Changes to a minibinder against a Hymenobacter alpha-2-macroglobulin MG10 domain-containing protein

The target is a bacterial alpha-2-macroglobulin MG10 domain-containing protein from Hymenobacter.

Target sequence: MQLQRQLFRERRTAAGPVLEPLTPAKPLRVGEVLVVRLTLRTDRTLEYVHLKDQRAAGLELISQVSGYRYQGGLGYYESPRDAATNFFMGELPKGTHVFEYRLRAAQSGDFSGGLSQIQCLYASEFTSHSAGQRLQIGSN

Starting binder, a 69-residue minibinder: DYEEEVREALRALEELVESDDEGERRMAKYLIAKIRELVERGDEERLRRLLAFARAFISVVEEARRERQ

Predicted starting complex, target first:
């Protein structure tokens, strides 16, 4: 089982939103929208899966709407909280699954990026790709 | 103590079986069935993990309902 987290700046254009990867040369700035993309790969069906993605302290929720979502053939309950966004799945099929959600950069600074964790009933392993990562947010 | 924790989880989940949200209903039914199975088997390690999942789920659902009021 593999978990990858990618962070993108979202810019709105006349043709719709465009995602731009963050780089040291183009750090996130206060007021900008960040898209978090979590990619989860499993070689078997898992059950009672809880994915928790902790966020850097300089980021805030745009919307606190919790509820059931159906995306890409997967149903899950998404619950954004102040410090983390949670995803609950009764069943996670074999394959690749992508979860995306949006945050706003609220404070400039250098922050811990937070931990991404997965737990499930029948497998004790979990993966984090964000441990020890830092997030820079520049002033506007 | 798992006996009290199981009763509390089942009580909360049984209320969610009647939720307006299909995902909440489906997850609640799925959790109830599995909790009862693990209790009958005496599988304490799996039951501990399942109760942690259930508590986290119940907590976020209850919080979301308070925010909508």
């Amino acid at each position: 089982m593999q978990l990858q987290r990618q962070l993108f700046r979202e810019r709105r254009t006349a043709a719709g939103p465009v995602l731009e990867p963050l780089t040291p040369a183009k750090p996130l700035r206060v007021g900008e929208v960040l898209v978090v993309r979590l990619t989860l790969r499993t070689d078997r069906t898992l059950e009672y899966v809880h994915l928790k993605d902790q966020r850097a302290a300089g980021l805030e929720l745009i919307s606190q709407v919790s509820g059931y979502r159906y995306q890409g053939g997967l149903g899950y309950y998404e619950s954004p909280r102040d410090a983390a966004t949670n995803f609950f799945m009764g069943e996670l099929p074999k394959g690749t699954h992508v979860f995306e959600y949006r945050l706003r950069a609220a404070q400039s600074g250098d922050f811990s990026g937070g931990l991404s964790q997965i737990q499930c009933l029948y497998a004790s392993e979990f993966t984090s790709h964000s441990a020890g990562q830092r997030l820079q947010i520049g002033s506007n | 103590d798992y006996e009290e924790e199981v009763r509390e989880a089942l009580r909360a989940l049984e209320e969610l079986v009647e939720s307006d949200d299909e995902g909440e209903r489906r997850m609640a039914k799925y959790l109830i069935a599995k909790i009862r199975e693990l209790v009958e088997r005496g599988d304490e390690e799996r039951l501990r993990r399942l109760l942690a999942f259930a508590r986290a789920f119940i907590s976020v659902v209850e919080e979301a309902r308070r925010e909508r009021q």

Every structure and effect reported here is a computed prediction, not a measurement.

Round 1. The A56->G variant is predicted to associate with the target less readily than the starting binder, which remains the current lead. In binder helix 3, the A56 methyl rests against target F88, a strand residue that glycine hardly reaches. Losing this nonpolar contact may explain the decline.

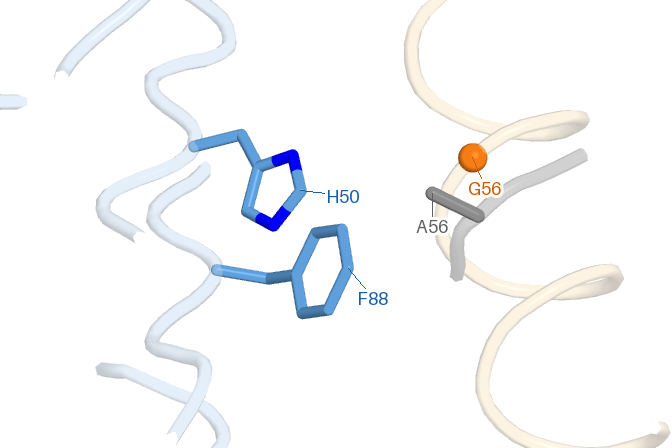
A56->G near target H50 and F88, with the old side chain gray, the new one orange and target residues blue, as in all close-ups. Dashes in these pictures mark polar contacts in a single prediction; only those that persist from model to model count as bonds in the text.

Round 2. In binder helix 2, Y30->E increases predicted affinity and is carried forward. The tyrosine hydrogen-bonds to target E47 and lies against target Y48 and G90, whereas glutamate only grazes the latter two. These reduced contacts do not explain the gain.

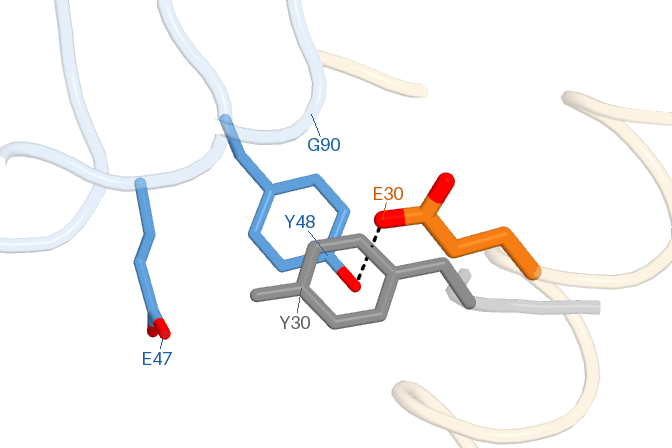
Y30->E near target E47, Y48 and G90.

Round 3. Carrying R26->H + V60->I, the binder is essentially unchanged in predicted binding, and the current lead stays. Histidine gives up the arginine's hydrogen bond and packing with target Y68. The larger isoleucine keeps target F88 and trades S79 for R81 and N86. The two effects may both be small, or may cancel.

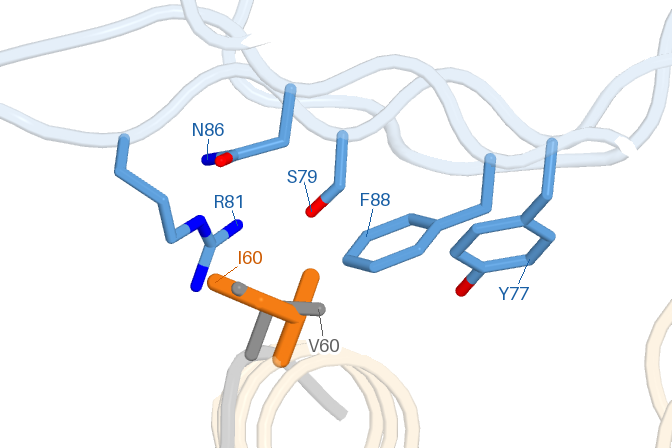
V60->I near target S79, R81, N86 and F88.

Round 4. E24->S + A56->G is likely beneficial for binding, and both changes are kept. Serine in helix 2 loses the glutamate's hydrogen bond to target Y77, and glycine again withdraws from target F88. Elsewhere, binder V60 reaches target Y77 and binder M27 moves from target F88 to G90. Since A56->G alone was unfavorable earlier, the smaller, uncharged serine may be responsible, but it is never tested alone.

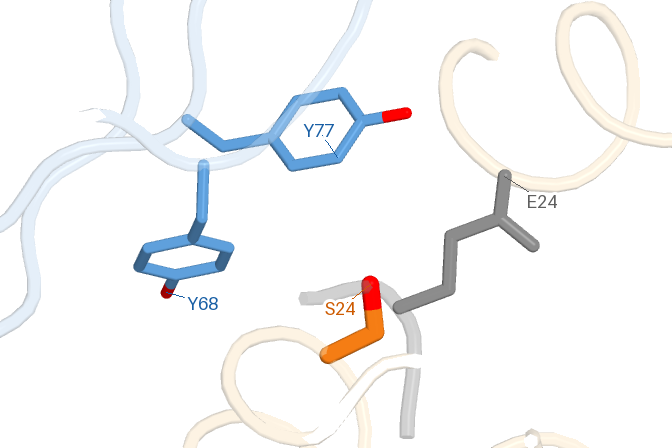
E24->S near target Y68 and Y77.

Round 5. The S59->P + V61->Q variant is predicted to associate far less readily than the current lead and is dropped. Glutamine adds a hydrogen bond to target Y77, while proline, like serine, only brushes target R81. Proline lacks a backbone NH and may distort helix 3, where binder F53 loses touch with target H50, although the changes cannot be separated.

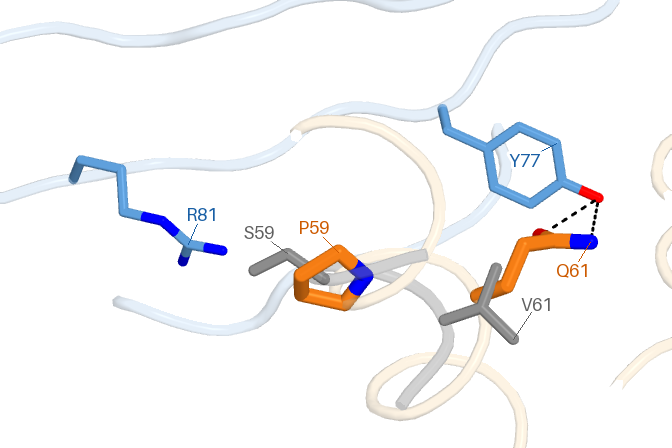
V61->Q + S59->P near target Y77 and R81, with the old binder laid onto the new pose.

Round 6. M27->V + V60->N decreases predicted affinity and is not kept. The short valine abandons the methionine's contacts with target M89 and G90. Asparagine hydrogen-bonds to target S79 but loses Y77 and places a polar amide against F88. Either loss of hydrophobic contact could outweigh the new bond.

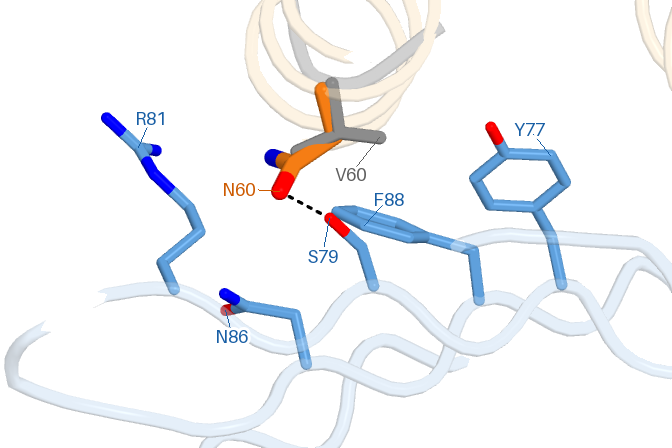
V60->N near target Y77, S79 and F88.

Round 7. With R49->M + L50->M + E63->H, all in helix 3, modelled binding is severely impaired, so the current lead stands. M49 cannot reproduce the arginine's hydrogen bonds to the backbone of target L121 and A123, and H63 forfeits the salt bridge with target R81. M50 retains the leucine's partners, target Y48 and L121, making the polar losses the more plausible causes.

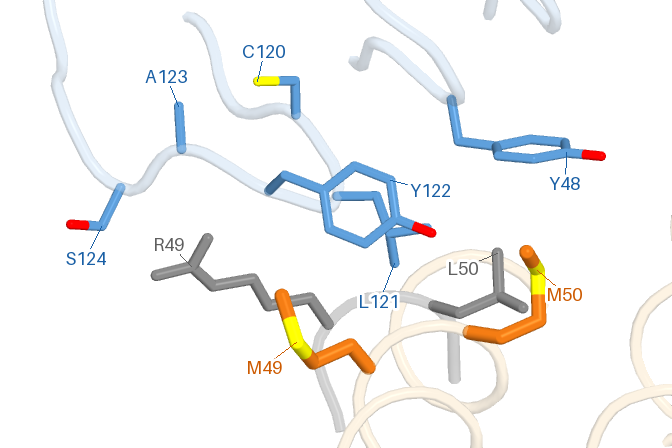
R49->M + L50->M near target Y48, L121 and A123.

Round 8. R46->Y + F57->R is likely to be highly detrimental to binding and is discarded. Y46 touches target L121 and Y122, as the arginine does. R57 hydrogen-bonds to target Y77 but puts a charge where phenylalanine meets the rings of target Y77 and F88, and binder V61 loses Y77. Partly burying that charge could be costly, though the change is not isolated.

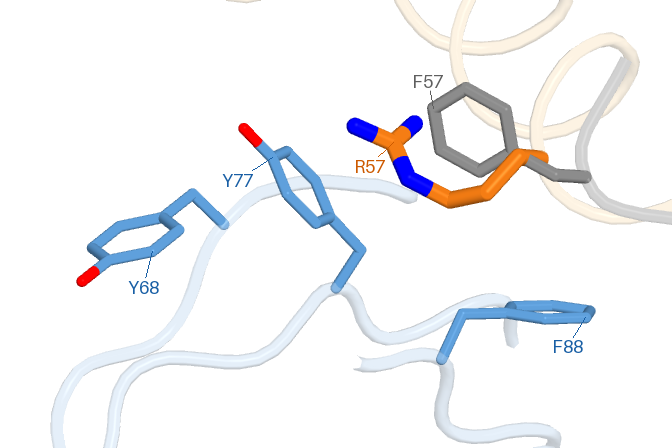
F57->R near target Y68, Y77 and F88.

Round 9. The D21->N variant is predicted to associate less readily than the current lead and is set aside. This binder loop position skims target Y77 with either side chain. Binder F53 loses target H50 and binder F57 loses target F88, while other contacts form, so the effect may be indirect.

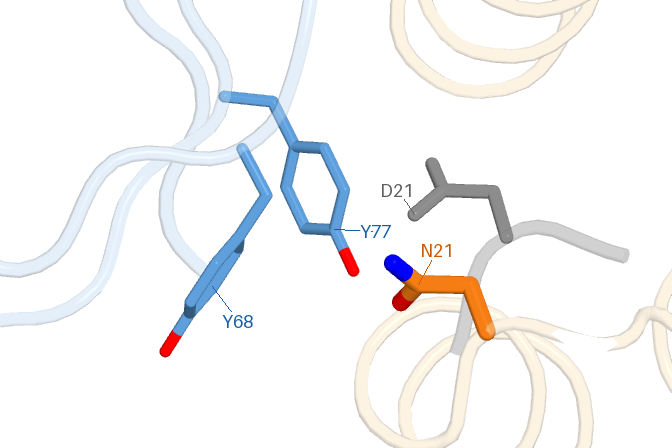
D21->N near target Y68 and Y77.

Round 10. E30->A + L50->K + F53->Y greatly decreases predicted affinity and is not carried forward. The variant cannot be placed reliably on the target, so its contacts are unknown. In the current lead, binder L50 meets target Y48 and L121, and binder F53 nestles among target Y48, V49, H50 and F88. Adding a charge and a hydroxyl to this largely nonpolar center may disrupt it, but no single change can be blamed.

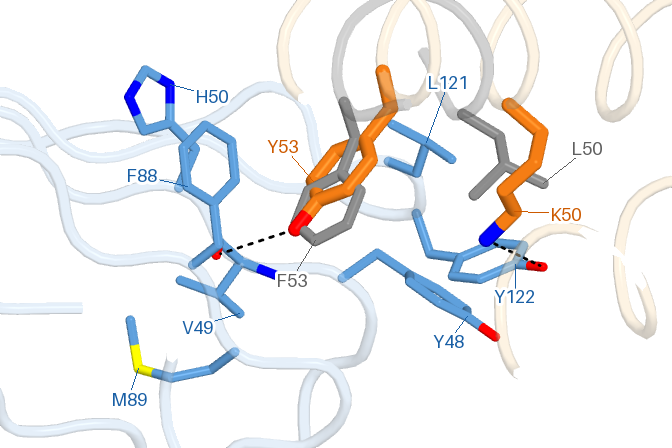
F53->Y + L50->K near target Y48, V49, H50, F88 and L121.

Round 11. Carrying E30->Y + K34->R + L38->H, the binder is improved in predicted binding and becomes the current lead. The pose shifts, and the restored Y30 lies against target G90. R34 replaces the lysine's packing against target Y48 with a hydrogen bond. H38, where leucine only grazed target L121, both contacts and hydrogen-bonds to Y48. Binder D21 and S24 also gain hydrogen bonds to target Y77. Polar partners may suit these tyrosine-rich edges, but the credit belongs to the changes as a set.

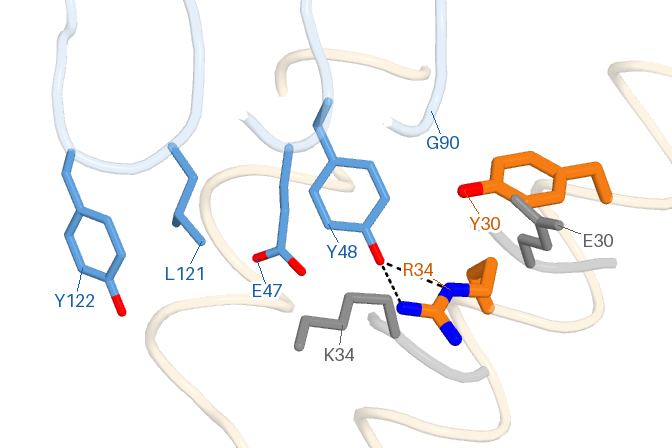
K34->R + E30->Y near target E47, Y48 and G90.

Round 12. D21->N is likely neutral for binding on this background, and the current lead is retained. The aspartate's hydrogen bond to target Y77 gives way to one from asparagine to the backbone of target S66. That exchange may compensate in a way that was unavailable in the pose of round 9.

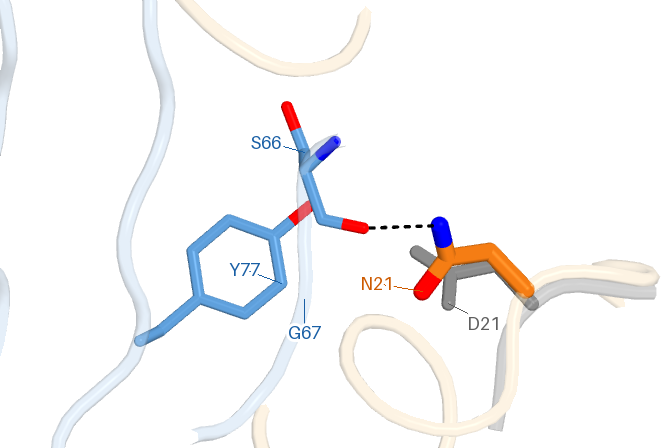
D21->N near target S66, G67 and Y77.

Round 13. The H38->W + R49->I variant is predicted to associate far less readily and is dropped. The bulky tryptophan loses the histidine's hydrogen bond to target Y48 and scarcely contacts it. Isoleucine touches target L121 and Y122 but cannot replace the arginine's bonds to the backbone of target Y48 and Q119. Together with round 7, this suggests that position 49 needs a long hydrogen-bond donor, though neither round isolates it.

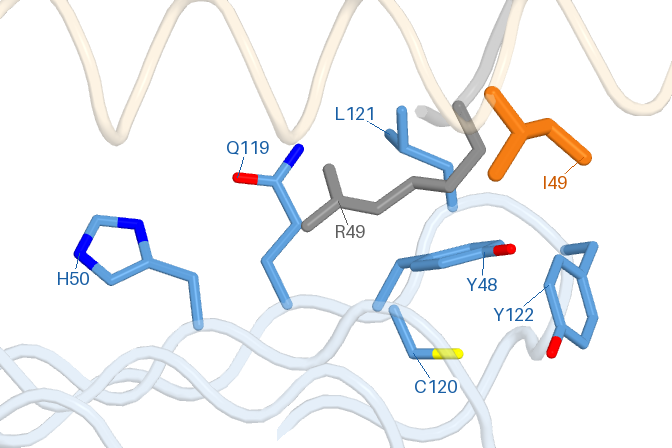
R49->I near target Y48, Q119, L121 and Y122.

Round 14. In binder helix 1, V6->A decreases predicted affinity and is not kept. Neither residue makes lasting contact with the target, yet binder E45 loses target Y122 and binder E63 loses its salt bridge with target R81. The smaller side chain may weaken the internal packing that positions helix 3.

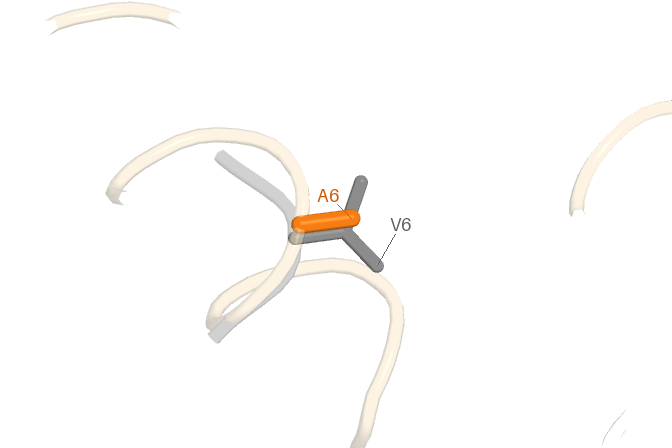
V6->A, with no target residue close enough to be drawn.

Round 15. With E3->R + G56->A, predicted binding is about the same, and the current lead stays. Position 3 lies away from the interface. Alanine regains contact with target F88, while binder R26 loses target Y70. The methyl that appeared useful in round 1 brings no net gain in this combination.

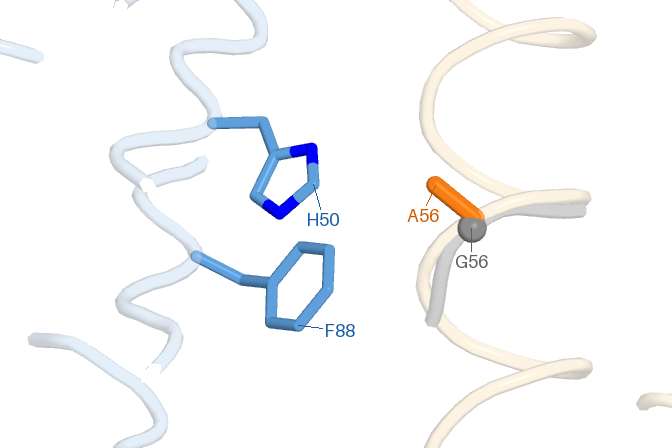
G56->A near target H50 and F88.

Round 16. R26->E + F57->L is likely very detrimental to binding and is discarded. Glutamate reverses the charge, loses the hydrogen bond to target Y70 and hardly reaches target Y68. Leucine still touches target Y77 and F88, but without an aromatic ring. Either change could matter, although the histidine tolerated in round 3 suggests that R26 was dispensable in the earlier pose.

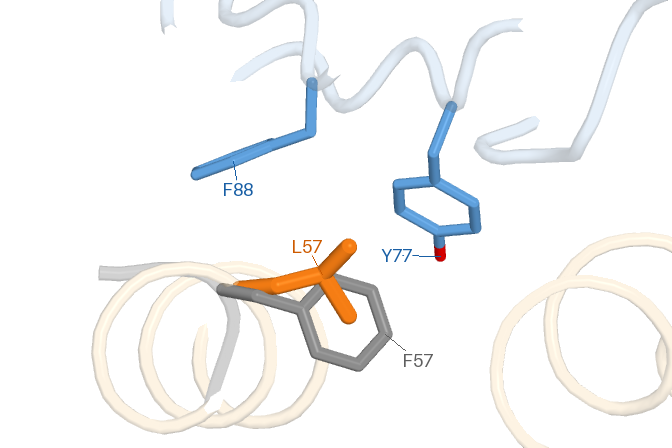
F57->L near target Y77 and F88.

The best design is that of round 11, which differs from the start by E24->S + K34->R + L38->H + A56->G. It is predicted to bind far better than the starting binder, with a confidently modelled interface.

Final sequence: DYEEEVREALRALEELVESDDEGSRRMAKYLIARIREHVERGDEERLRRLLAFARGFISVVEEARRERQ

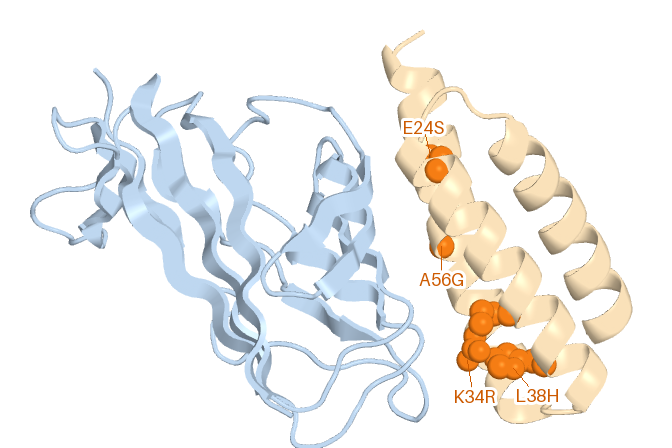
The final complex, with the target pale blue, the binder pale orange and side chains that differ from the start as orange spheres.

The predictions favor a hydrophobic center on binder helix 3, with phenylalanines at 53 and 57 and aliphatic residues at 50, 60 and 61 covering target Y48, V49, Y77 and F88. Around it they favor polar partners: binder R49 for the backbone of target Y48 and Q119, binder R34 and H38 for target Y48, binder D21 and S24 for target Y77, binder R26 for target Y70, and binder E63 and E67 for target R81. Most of these preferences are inferred from combined changes, and those at binder positions 21, 30 and 56 appear to depend on context.

The predictions argue against charged or polar replacements in the center, a nonpolar residue at binder position 49, proline within helix 3 and shrinking binder V6. An added hydrogen bond is not enough, since variants that gain one through R57, N60 or Q61 are all predicted to bind more weakly.